# Side-chain changes in a minibinder against ribonuclease VapC

Target, archaeal ribonuclease VapC: MTEHYYFDTSIWIDIYDKRGYHGEAAKKLMEKIIMGDHLILYSDIIILELKKLDFSEQEILALFKIAKPDHMRRVHTSKEHIEQARKLAKERDVPLGDALHALLTRENDAQLVSRDRDFEKLKDITITKKPEDLL

Starting minibinder, 63 residues: QQLLSRDLDFDDLLDFVVILYKRMVREWYEENGDSPDSDKAERDIWDEVLELFFDLFFDLQDQ

Computed backbone of the complex, before any changes:
């Protein structure tokens, strides 16, 4: 059975850095997902967040190239997702982007991968795991 | 080369909203200086920019 994973932006940054315990764990998880023929899902929010952090288009393409096209898939963000996420972000006092990550993860039956404690406020939407917990 | 196999309108929109975000943050600091509210302001500004991106993106896909 193909498993779906959704990396928040911090996990992509850890893979890019390639150093330290966090980088090693994230890289090992990505390798495990590829070896198991599973999928890493991403959304336009991930691309926007990387661009906000000054990643160039070339850097984003290089980062995704290890898993694309066979092990990555884009998921769409709809107007309804934005509206639901706005309400959720207000109710739970979390960033809009985190609310969107949680909702998209749930809709696509994925495992959200993150170290961000804000997702504890969203655990009724989706359960978040750290990379090392999935190795 | 395009991130999502989209035309230049998508990539241009990405660059535009990131530029807008950075300008809005800069203007906030020019008006407010260093403040304990700065983290919340940057979060609020980014949230607004995300909504703007999707509003514009959906309009480009209209019809």
């Amino acid at each position: 059975m193909t498993e779906h994973y959704y990396f928040d932006t911090s996990i992509w940054i850890d893979i890019y850095d390639k150093r330290g315990y966090h980088g090693e764990a994230a890289k090992k998880l990505m390798e495990k997902i590829i070896m198991g023929d599973h999928l890493i899902l991403y959304s336009d929010i991930i691309i926007l967040e990387l661009k906000k952090l000054d990643f160039s288009e070339q850097e984003i393409l290089a980062l995704f190239k290890i898993a694309k096209p066979d092990h990555m898939r884009r998921v769409h963000t709809s107007k309804e997702h934005i509206e639901q996420a706005r309400k959720l972000a207000k109710e739970r006092d979390v960033p809009l982007g985190d609310a969107l990550h949680a909702l998209l993860t749930r809709e696509n039956d994925a495992q959200l991968v993150s170290r961000d404690r804000d997702f504890e406020k969203l655990k009724d939407i989706t359960i978040t795991k750290k990379p090392e917990d999935l190795l | 080369q395009q991130l999502l196999s989209r035309d230049l309108d998508f990539d241009d929109l990405l660059d535009f909203v990131v530029i807008l975000y950075k300008r809005m943050v800069r203007e906030w600091y020019e008006e407010n200086g260093d403040s304990p509210d700065s983290d919340k302001a940057e979060r609020d500004i980014w949230d607004e920019v995300l909504e703007l991106f999707f509003d514009l993106f959906f309009d480009l896909q209209d019809q």

The site centered on a target helix bearing hydrophobic Ile45, Ile47 and Leu48 among charged Asp44, Glu49, Lys51 and Lys52. It extended to target residues from Thr77 to Arg86 and from Asp93 to Leu96. The binder covered it with an N-terminal loop and two helices.

All structures and outcomes here were computed from models of the complex, not measured. Each trial changed the best binder so far, called the reference, and was compared with it.

## Trial 1: Leu3→Gly, Asp15→Pro, Val17→Leu

Binder Leu3 lay against target Ile47, Glu57, Ile60 and Leu61. In the binder's first helix, Asp15 formed a salt bridge with target Lys51, and Val17 grazed target Leu48. The variant ranked far lower.

Gly3 and Pro15 held no lasting contacts, Leu17 stayed marginal, and binder Leu4 and Leu14 lost target Ile47. Proline lacks a backbone NH and probably disturbed the helix, although its effect was not isolated.

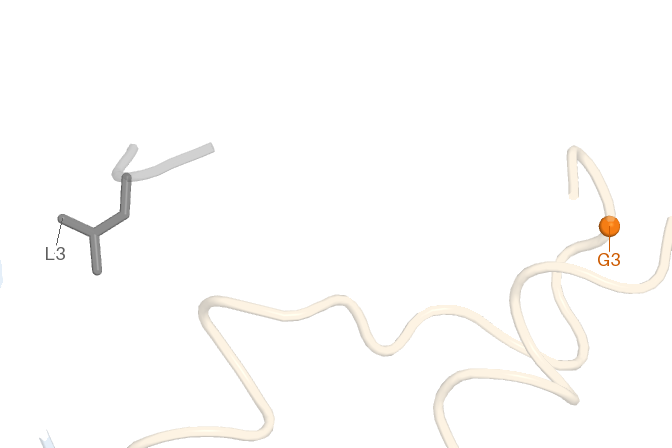
Leu3→Gly with the old binder laid onto the new pose, the old side chain gray and the new residue orange; target residues, blue in close-ups, are too distant to appear. Dashes in these pictures mark polar contacts in a single prediction; a bond that most other predictions lack is treated as absent in the text.

## Trial 2: Phe53→Tyr

Phe53, in the binder's second helix, rested on target Leu48. The calculation favored the change, and this design became the reference.

Tyr53 kept that contact, reached target Asp44 and hydrogen-bonded to it. The hydroxyl probably suited a spot where hydrophobic surface bordered a carboxylate. Elsewhere, several packing contacts shifted and binder Asp62 gained a salt bridge to target Lys79.

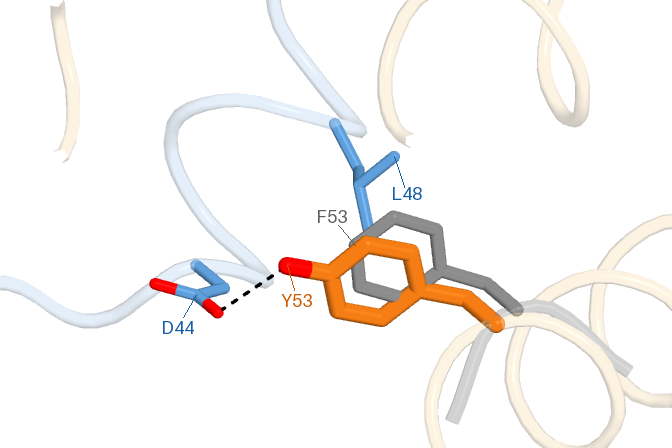
Phe53→Tyr with target Asp44 and Leu48.

## Trial 3: Asp39→Pro

Asp39, in the binder's second helix, had no stable contact with the target. The ranking was essentially unchanged, so the reference stayed.

Pro39 made no contact either. It lay early in the helix, where proline is often easier to accommodate.

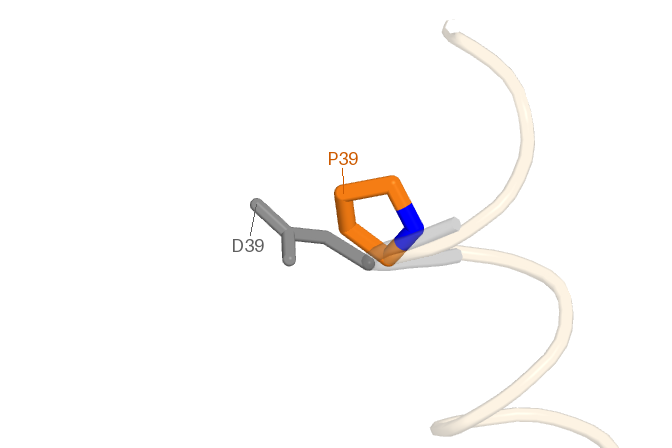
Asp39→Pro, with no target residue near enough to draw.

## Trial 4: Gln1→Lys

The binder's terminal Gln1 only brushed target Leu61. Predicted affinity stayed about level.

Lys1 found no partner, and the bridge from binder Asp62 to target Lys79 disappeared, suggesting that neither contact contributed much.

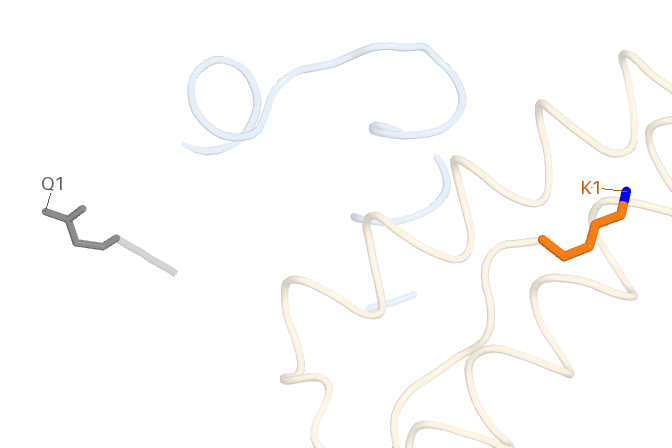
Gln1→Lys with the old binder overlaid on the new pose and no target residue in range.

## Trial 5: Asp15→Asn

Binder Asp15 was paired with target Lys51. The neutral amide ranked about the same and was not adopted in this trial.

Asn15 hydrogen-bonded to the same lysine, which apparently made up for the lost salt bridge.

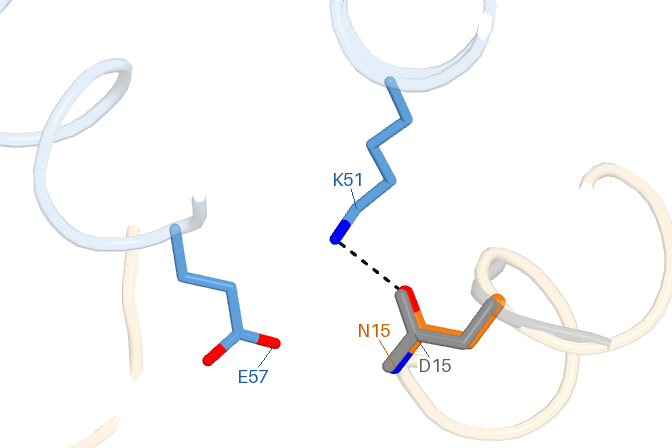
Asp15→Asn with target Lys51 and Glu57.

## Trial 6: Leu3→Ala

In the reference, binder Leu3 touched target Ile60 and Leu61. The calculation showed no real preference between leucine and alanine.

Ala3 lost both contacts, so this patch of loop packing probably added little.

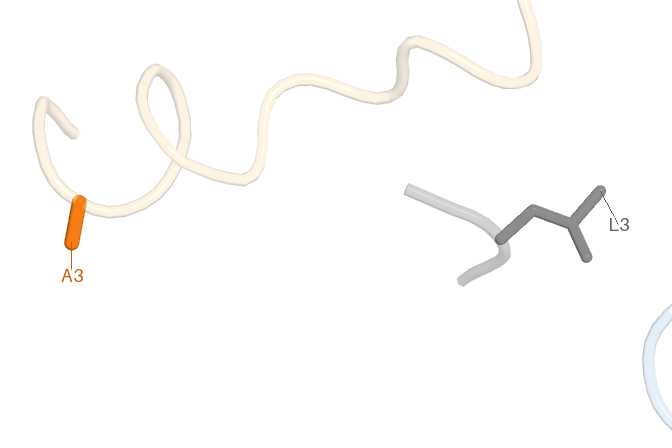
Leu3→Ala with the old binder overlaid on the new pose and no target residue close enough to show.

## Trial 7: Gln1→Arg, Leu50→Met, Phe54→Leu

Binder Gln1 grazed target Leu61. On the binder's second helix, Leu50 met target Leu48, and Phe54 sat against target Ile45, Thr77 and Ile82. Predicted affinity fell sharply.

Arg1 had no partner, Met50 left target Leu48 for Ile45, Leu96 and Gly97, and Leu54 no longer reached target Thr77. The bridge from binder Asp62 to target Lys79 also went. A poorer fit in the hydrophobic center was the likely cause, but the changes at 50 and 54 could not be separated.

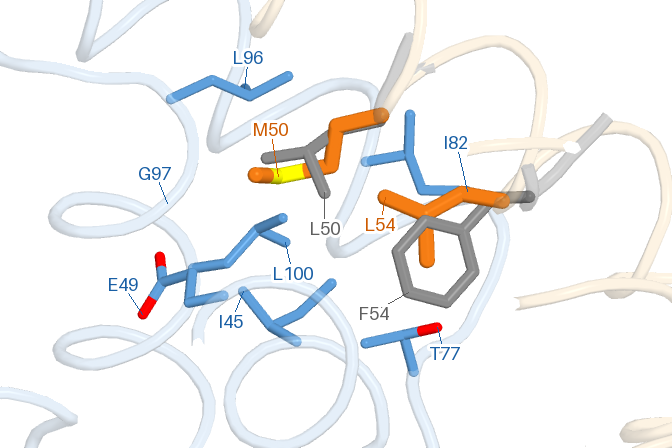
Phe54→Leu and Leu50→Met with target Ile45, Glu49, Thr77, Ile82, Leu96, Gly97 and Leu100.

## Trial 8: Gln1→Asn, Leu3→Gly, Trp46→Phe

Binder Gln1 skimmed target Leu61, Leu3 touched target Ile60 and Leu61, and second-helix Trp46 lay across target Leu48, Glu49 and Lys52. The variant ranked level with the reference.

Asn1 and Gly3 were disengaged, while Phe46 kept the tryptophan's partners and binder Leu50 gained target Ile45 and Leu96. A smaller nonpolar ring seemed sufficient. The tolerance of Gly3 also strengthened the case against Pro15 in trial 1.

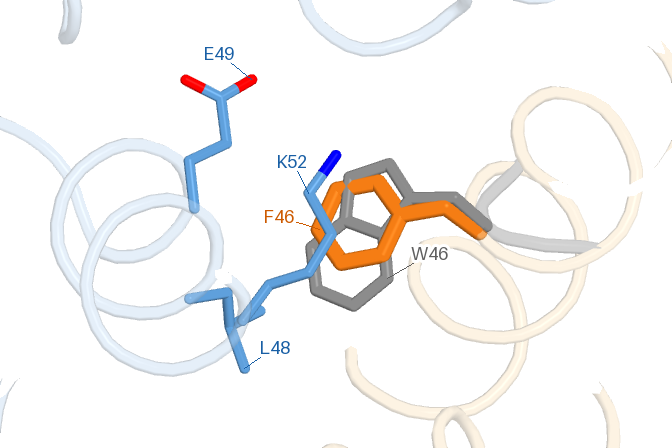
Trp46→Phe with target Leu48, Glu49 and Lys52.

## Trial 9: Gln2→Asn, Leu4→Phe, Trp46→Tyr

Binder Gln2 had no lasting contact, Leu4 leaned on target Arg74, and Trp46 covered target Leu48, Glu49 and Lys52. The combination was strongly disfavored by the calculation.

Neither Asn2 nor Phe4 engaged the target, and Tyr46 kept the old ring's partners. Binder Leu50 traded target Leu48 for Leu96 and Leu100, and binder Phe58 lost target Ile82. Since phenylalanine was tolerated at 46, the added hydroxyl may have upset the helix's seating, but the change at 4 could also have been responsible.

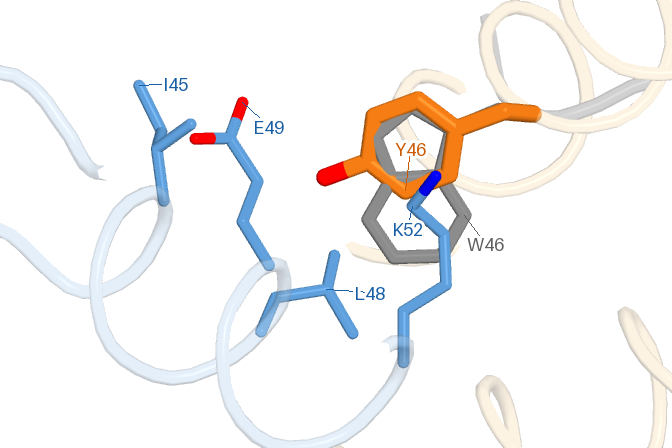
Trp46→Tyr with target Ile45, Leu48, Glu49 and Lys52.

## Trial 10: Leu3→Ile

Binder Leu3, next to target Ile60 and Leu61, was exchanged for its branched isomer. Predicted binding hardly moved.

Ile3 made no stable contact, but binder Arg6, Leu8 and Asp9 gained polar links to target Glu57, Arg74 and Tyr42, respectively. Binder Phe58 lost target Ile82. The loop seemed able to adopt several arrangements of similar worth.

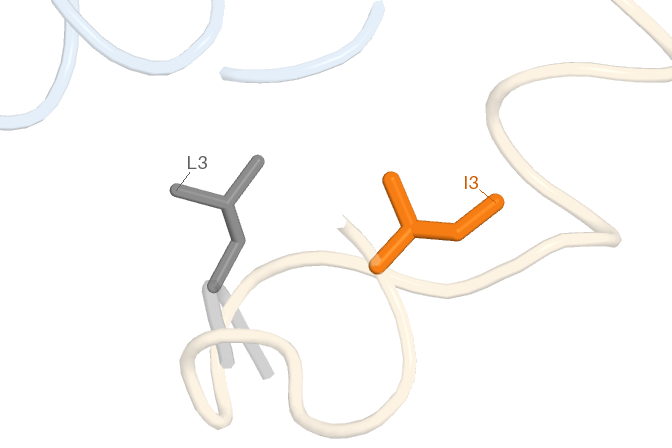
Leu3→Ile with the old binder superposed on the new pose and no target residue within drawing distance.

## Trial 11: Leu14→Lys, Asp15→Asn, Phe57→Tyr

In the binder's first helix, Leu14 touched target Leu48 and Lys51, and Asp15 bridged to that lysine. Binder Phe57 lightly contacted target Asp44 and His76. Predicted affinity rose, and all three changes entered the reference.

Lys14 lay along target Ile47, Leu48 and Lys51 and formed a salt bridge with target Asp44. Asn15 hydrogen-bonded to target Lys51, which also gained a bridge from binder Asp11. Tyr57 remained peripheral, and binder Phe54 reached target Asp44.

Lysine offers a nonpolar stem and a positive tip, a plausible match for a hydrophobic patch ending in an acid. Asn15 alone had been neutral, making Lys14 the likeliest contributor, though no variant isolated it.

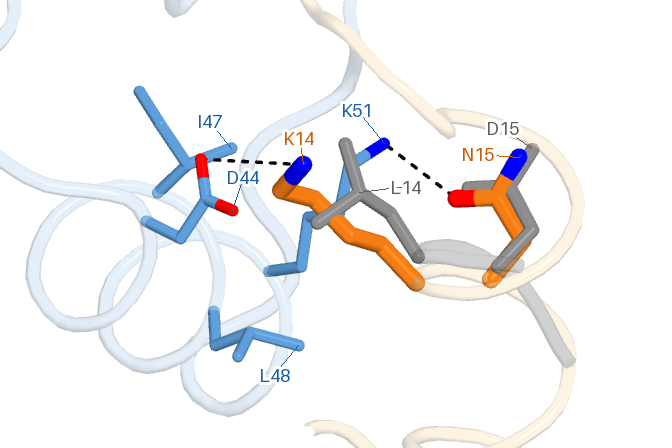
Leu14→Lys and Asp15→Asn with target Asp44, Ile47, Leu48 and Lys51.

## Trial 12: Val49→Ala

Val49, in the binder's second helix, did not engage the target. The variant ranked alongside the new reference.

Ala49 also stayed out of the interface, which probably explained the indifference.

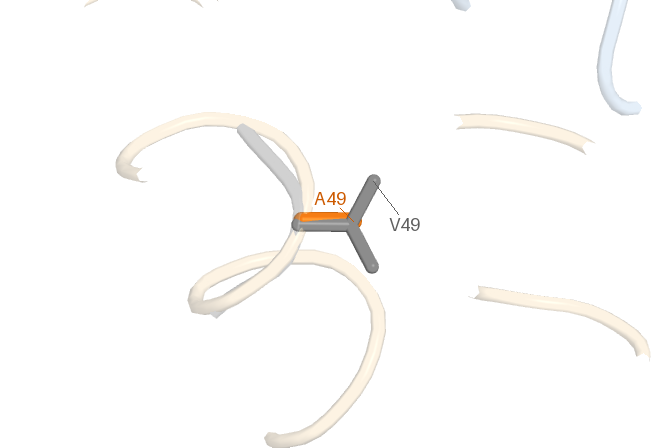
Val49→Ala, with no target residue near enough to show.

## Trial 13: Leu50→Phe

Binder Leu50 sat between target Leu48 and Leu96. The change was predicted to impair binding and was dropped.

Phe50 kept both partners and added target Ile45, Gly97 and Leu100, so the contacts alone did not explain the decline. The rigid ring may have been too bulky for the space.

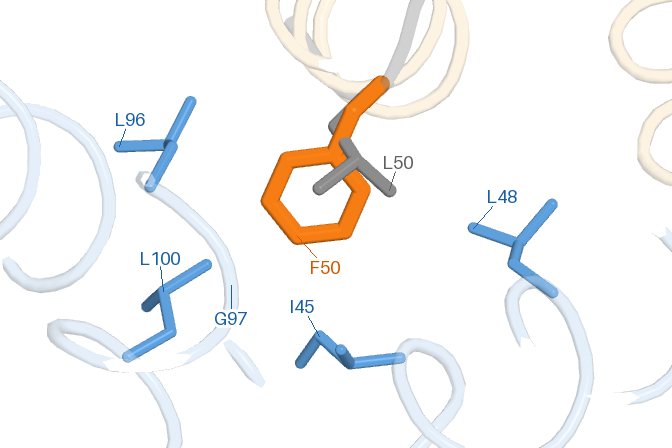
Leu50→Phe with target Ile45, Leu48, Leu96, Gly97 and Leu100.

## Trial 14: Asp59→Glu

Asp59, late in the binder's second helix, had no regular target partner. Lengthening it left the ranking much as before.

Glu59 kept the charge and likewise found nothing to contact.

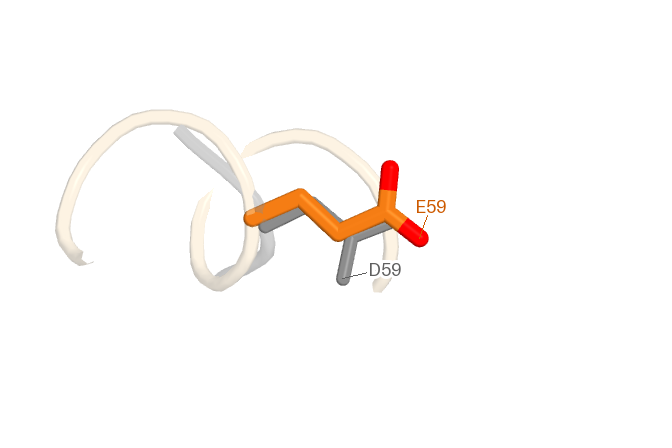
Asp59→Glu, with no target residue in drawing range.

## Trial 15: Gln2→Pro, Lys40→Arg, Gln61→Glu

Neither Gln2 in the binder's loop nor Lys40 and Gln61 in its second helix held a target contact. The set was neither favored nor disfavored.

Arg40 formed a salt bridge with target Asp93, Glu61 grazed target His76, and Pro2 stayed free. The bridge may have added little because binder Arg43 already paired with that aspartate.

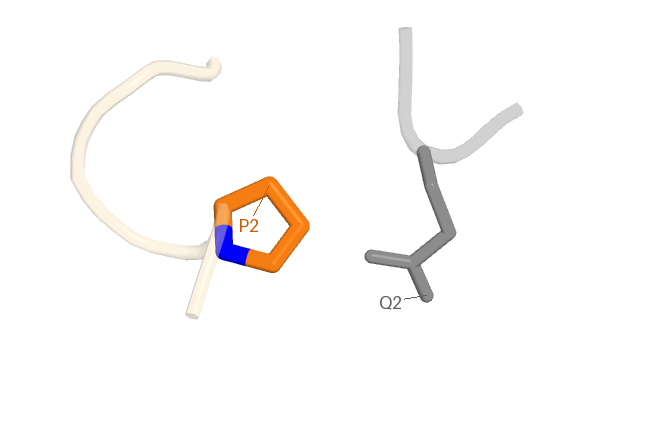
Gln2→Pro with the old binder overlaid on the new pose and no target residue close enough to draw.

## Trial 16: Asp11→Glu, Asn32→Tyr, Lys40→Arg

First-helix Asp11 of the binder bridged to target Lys51 while lying near the like-charged target Glu57. Binder Asn32 and Lys40 had no persistent contacts. Predicted affinity was about the same, and the reference stood.

Glu11 kept both the attraction and the repulsion, and Tyr32 made no contact. Arg40 again paired with target Asp93, while binder Phe54 lost target Asp44, with no evident net effect.

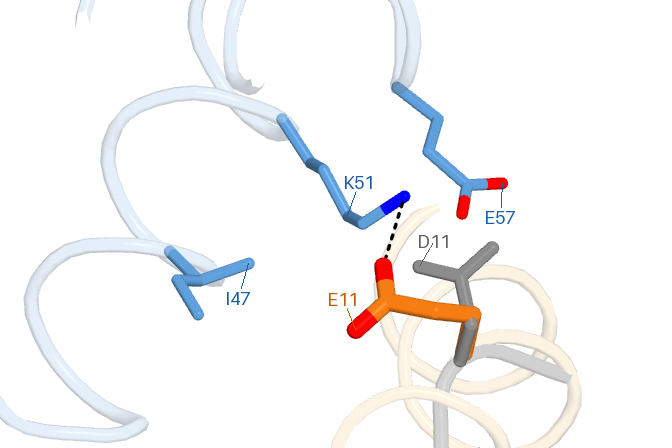
Asp11→Glu with target Ile47, Lys51 and Glu57.

## The final design

The best design came from trial 11: QQLLSRDLDFDDLKNFVVILYKRMVREWYEENGDSPDSDKAERDIWDEVLELYFDLYFDLQDQ

It carried Leu14→Lys, Asp15→Asn, Phe53→Tyr and Phe57→Tyr, ranked higher than the start, and had a confidently predicted interface.

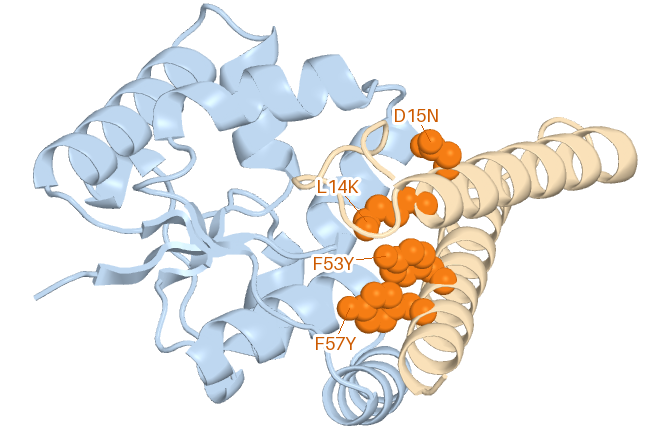
The final complex, with the target pale blue, the binder pale orange and side chains that differ from the start as orange spheres.

## What this target wants from a binder

The predictions favored a closely fitted hydrophobic face on the binder's second helix. This meant Trp or Phe at 46 over target Leu48, Glu49 and Lys52, Leu at 50 between target Leu48 and Leu96, and Phe at 54 and 58 against target Thr77 and Ile82. Both improved designs gave target Asp44 a polar partner while preserving contact with target Leu48: Tyr at 53 and, within a combined change, Lys at 14.

Around this center, Asp or Glu at binder position 11 and Asp or Asn at 15 served target Lys51. Binder Lys22, Arg43 and Glu51 paired with target Asp54, Asp93 and Arg86, respectively, but were never varied. Changes at binder positions 1 to 3 or away from the interface brought no predicted gain.

The predictions argued against Phe at binder position 50. Pro15, Met50 with Leu54, and Phe4 with Tyr46 all appeared in strongly disfavored binders, although individual blame remained uncertain. Matching a side chain's size and polarity to its site appeared to matter more than adding contacts.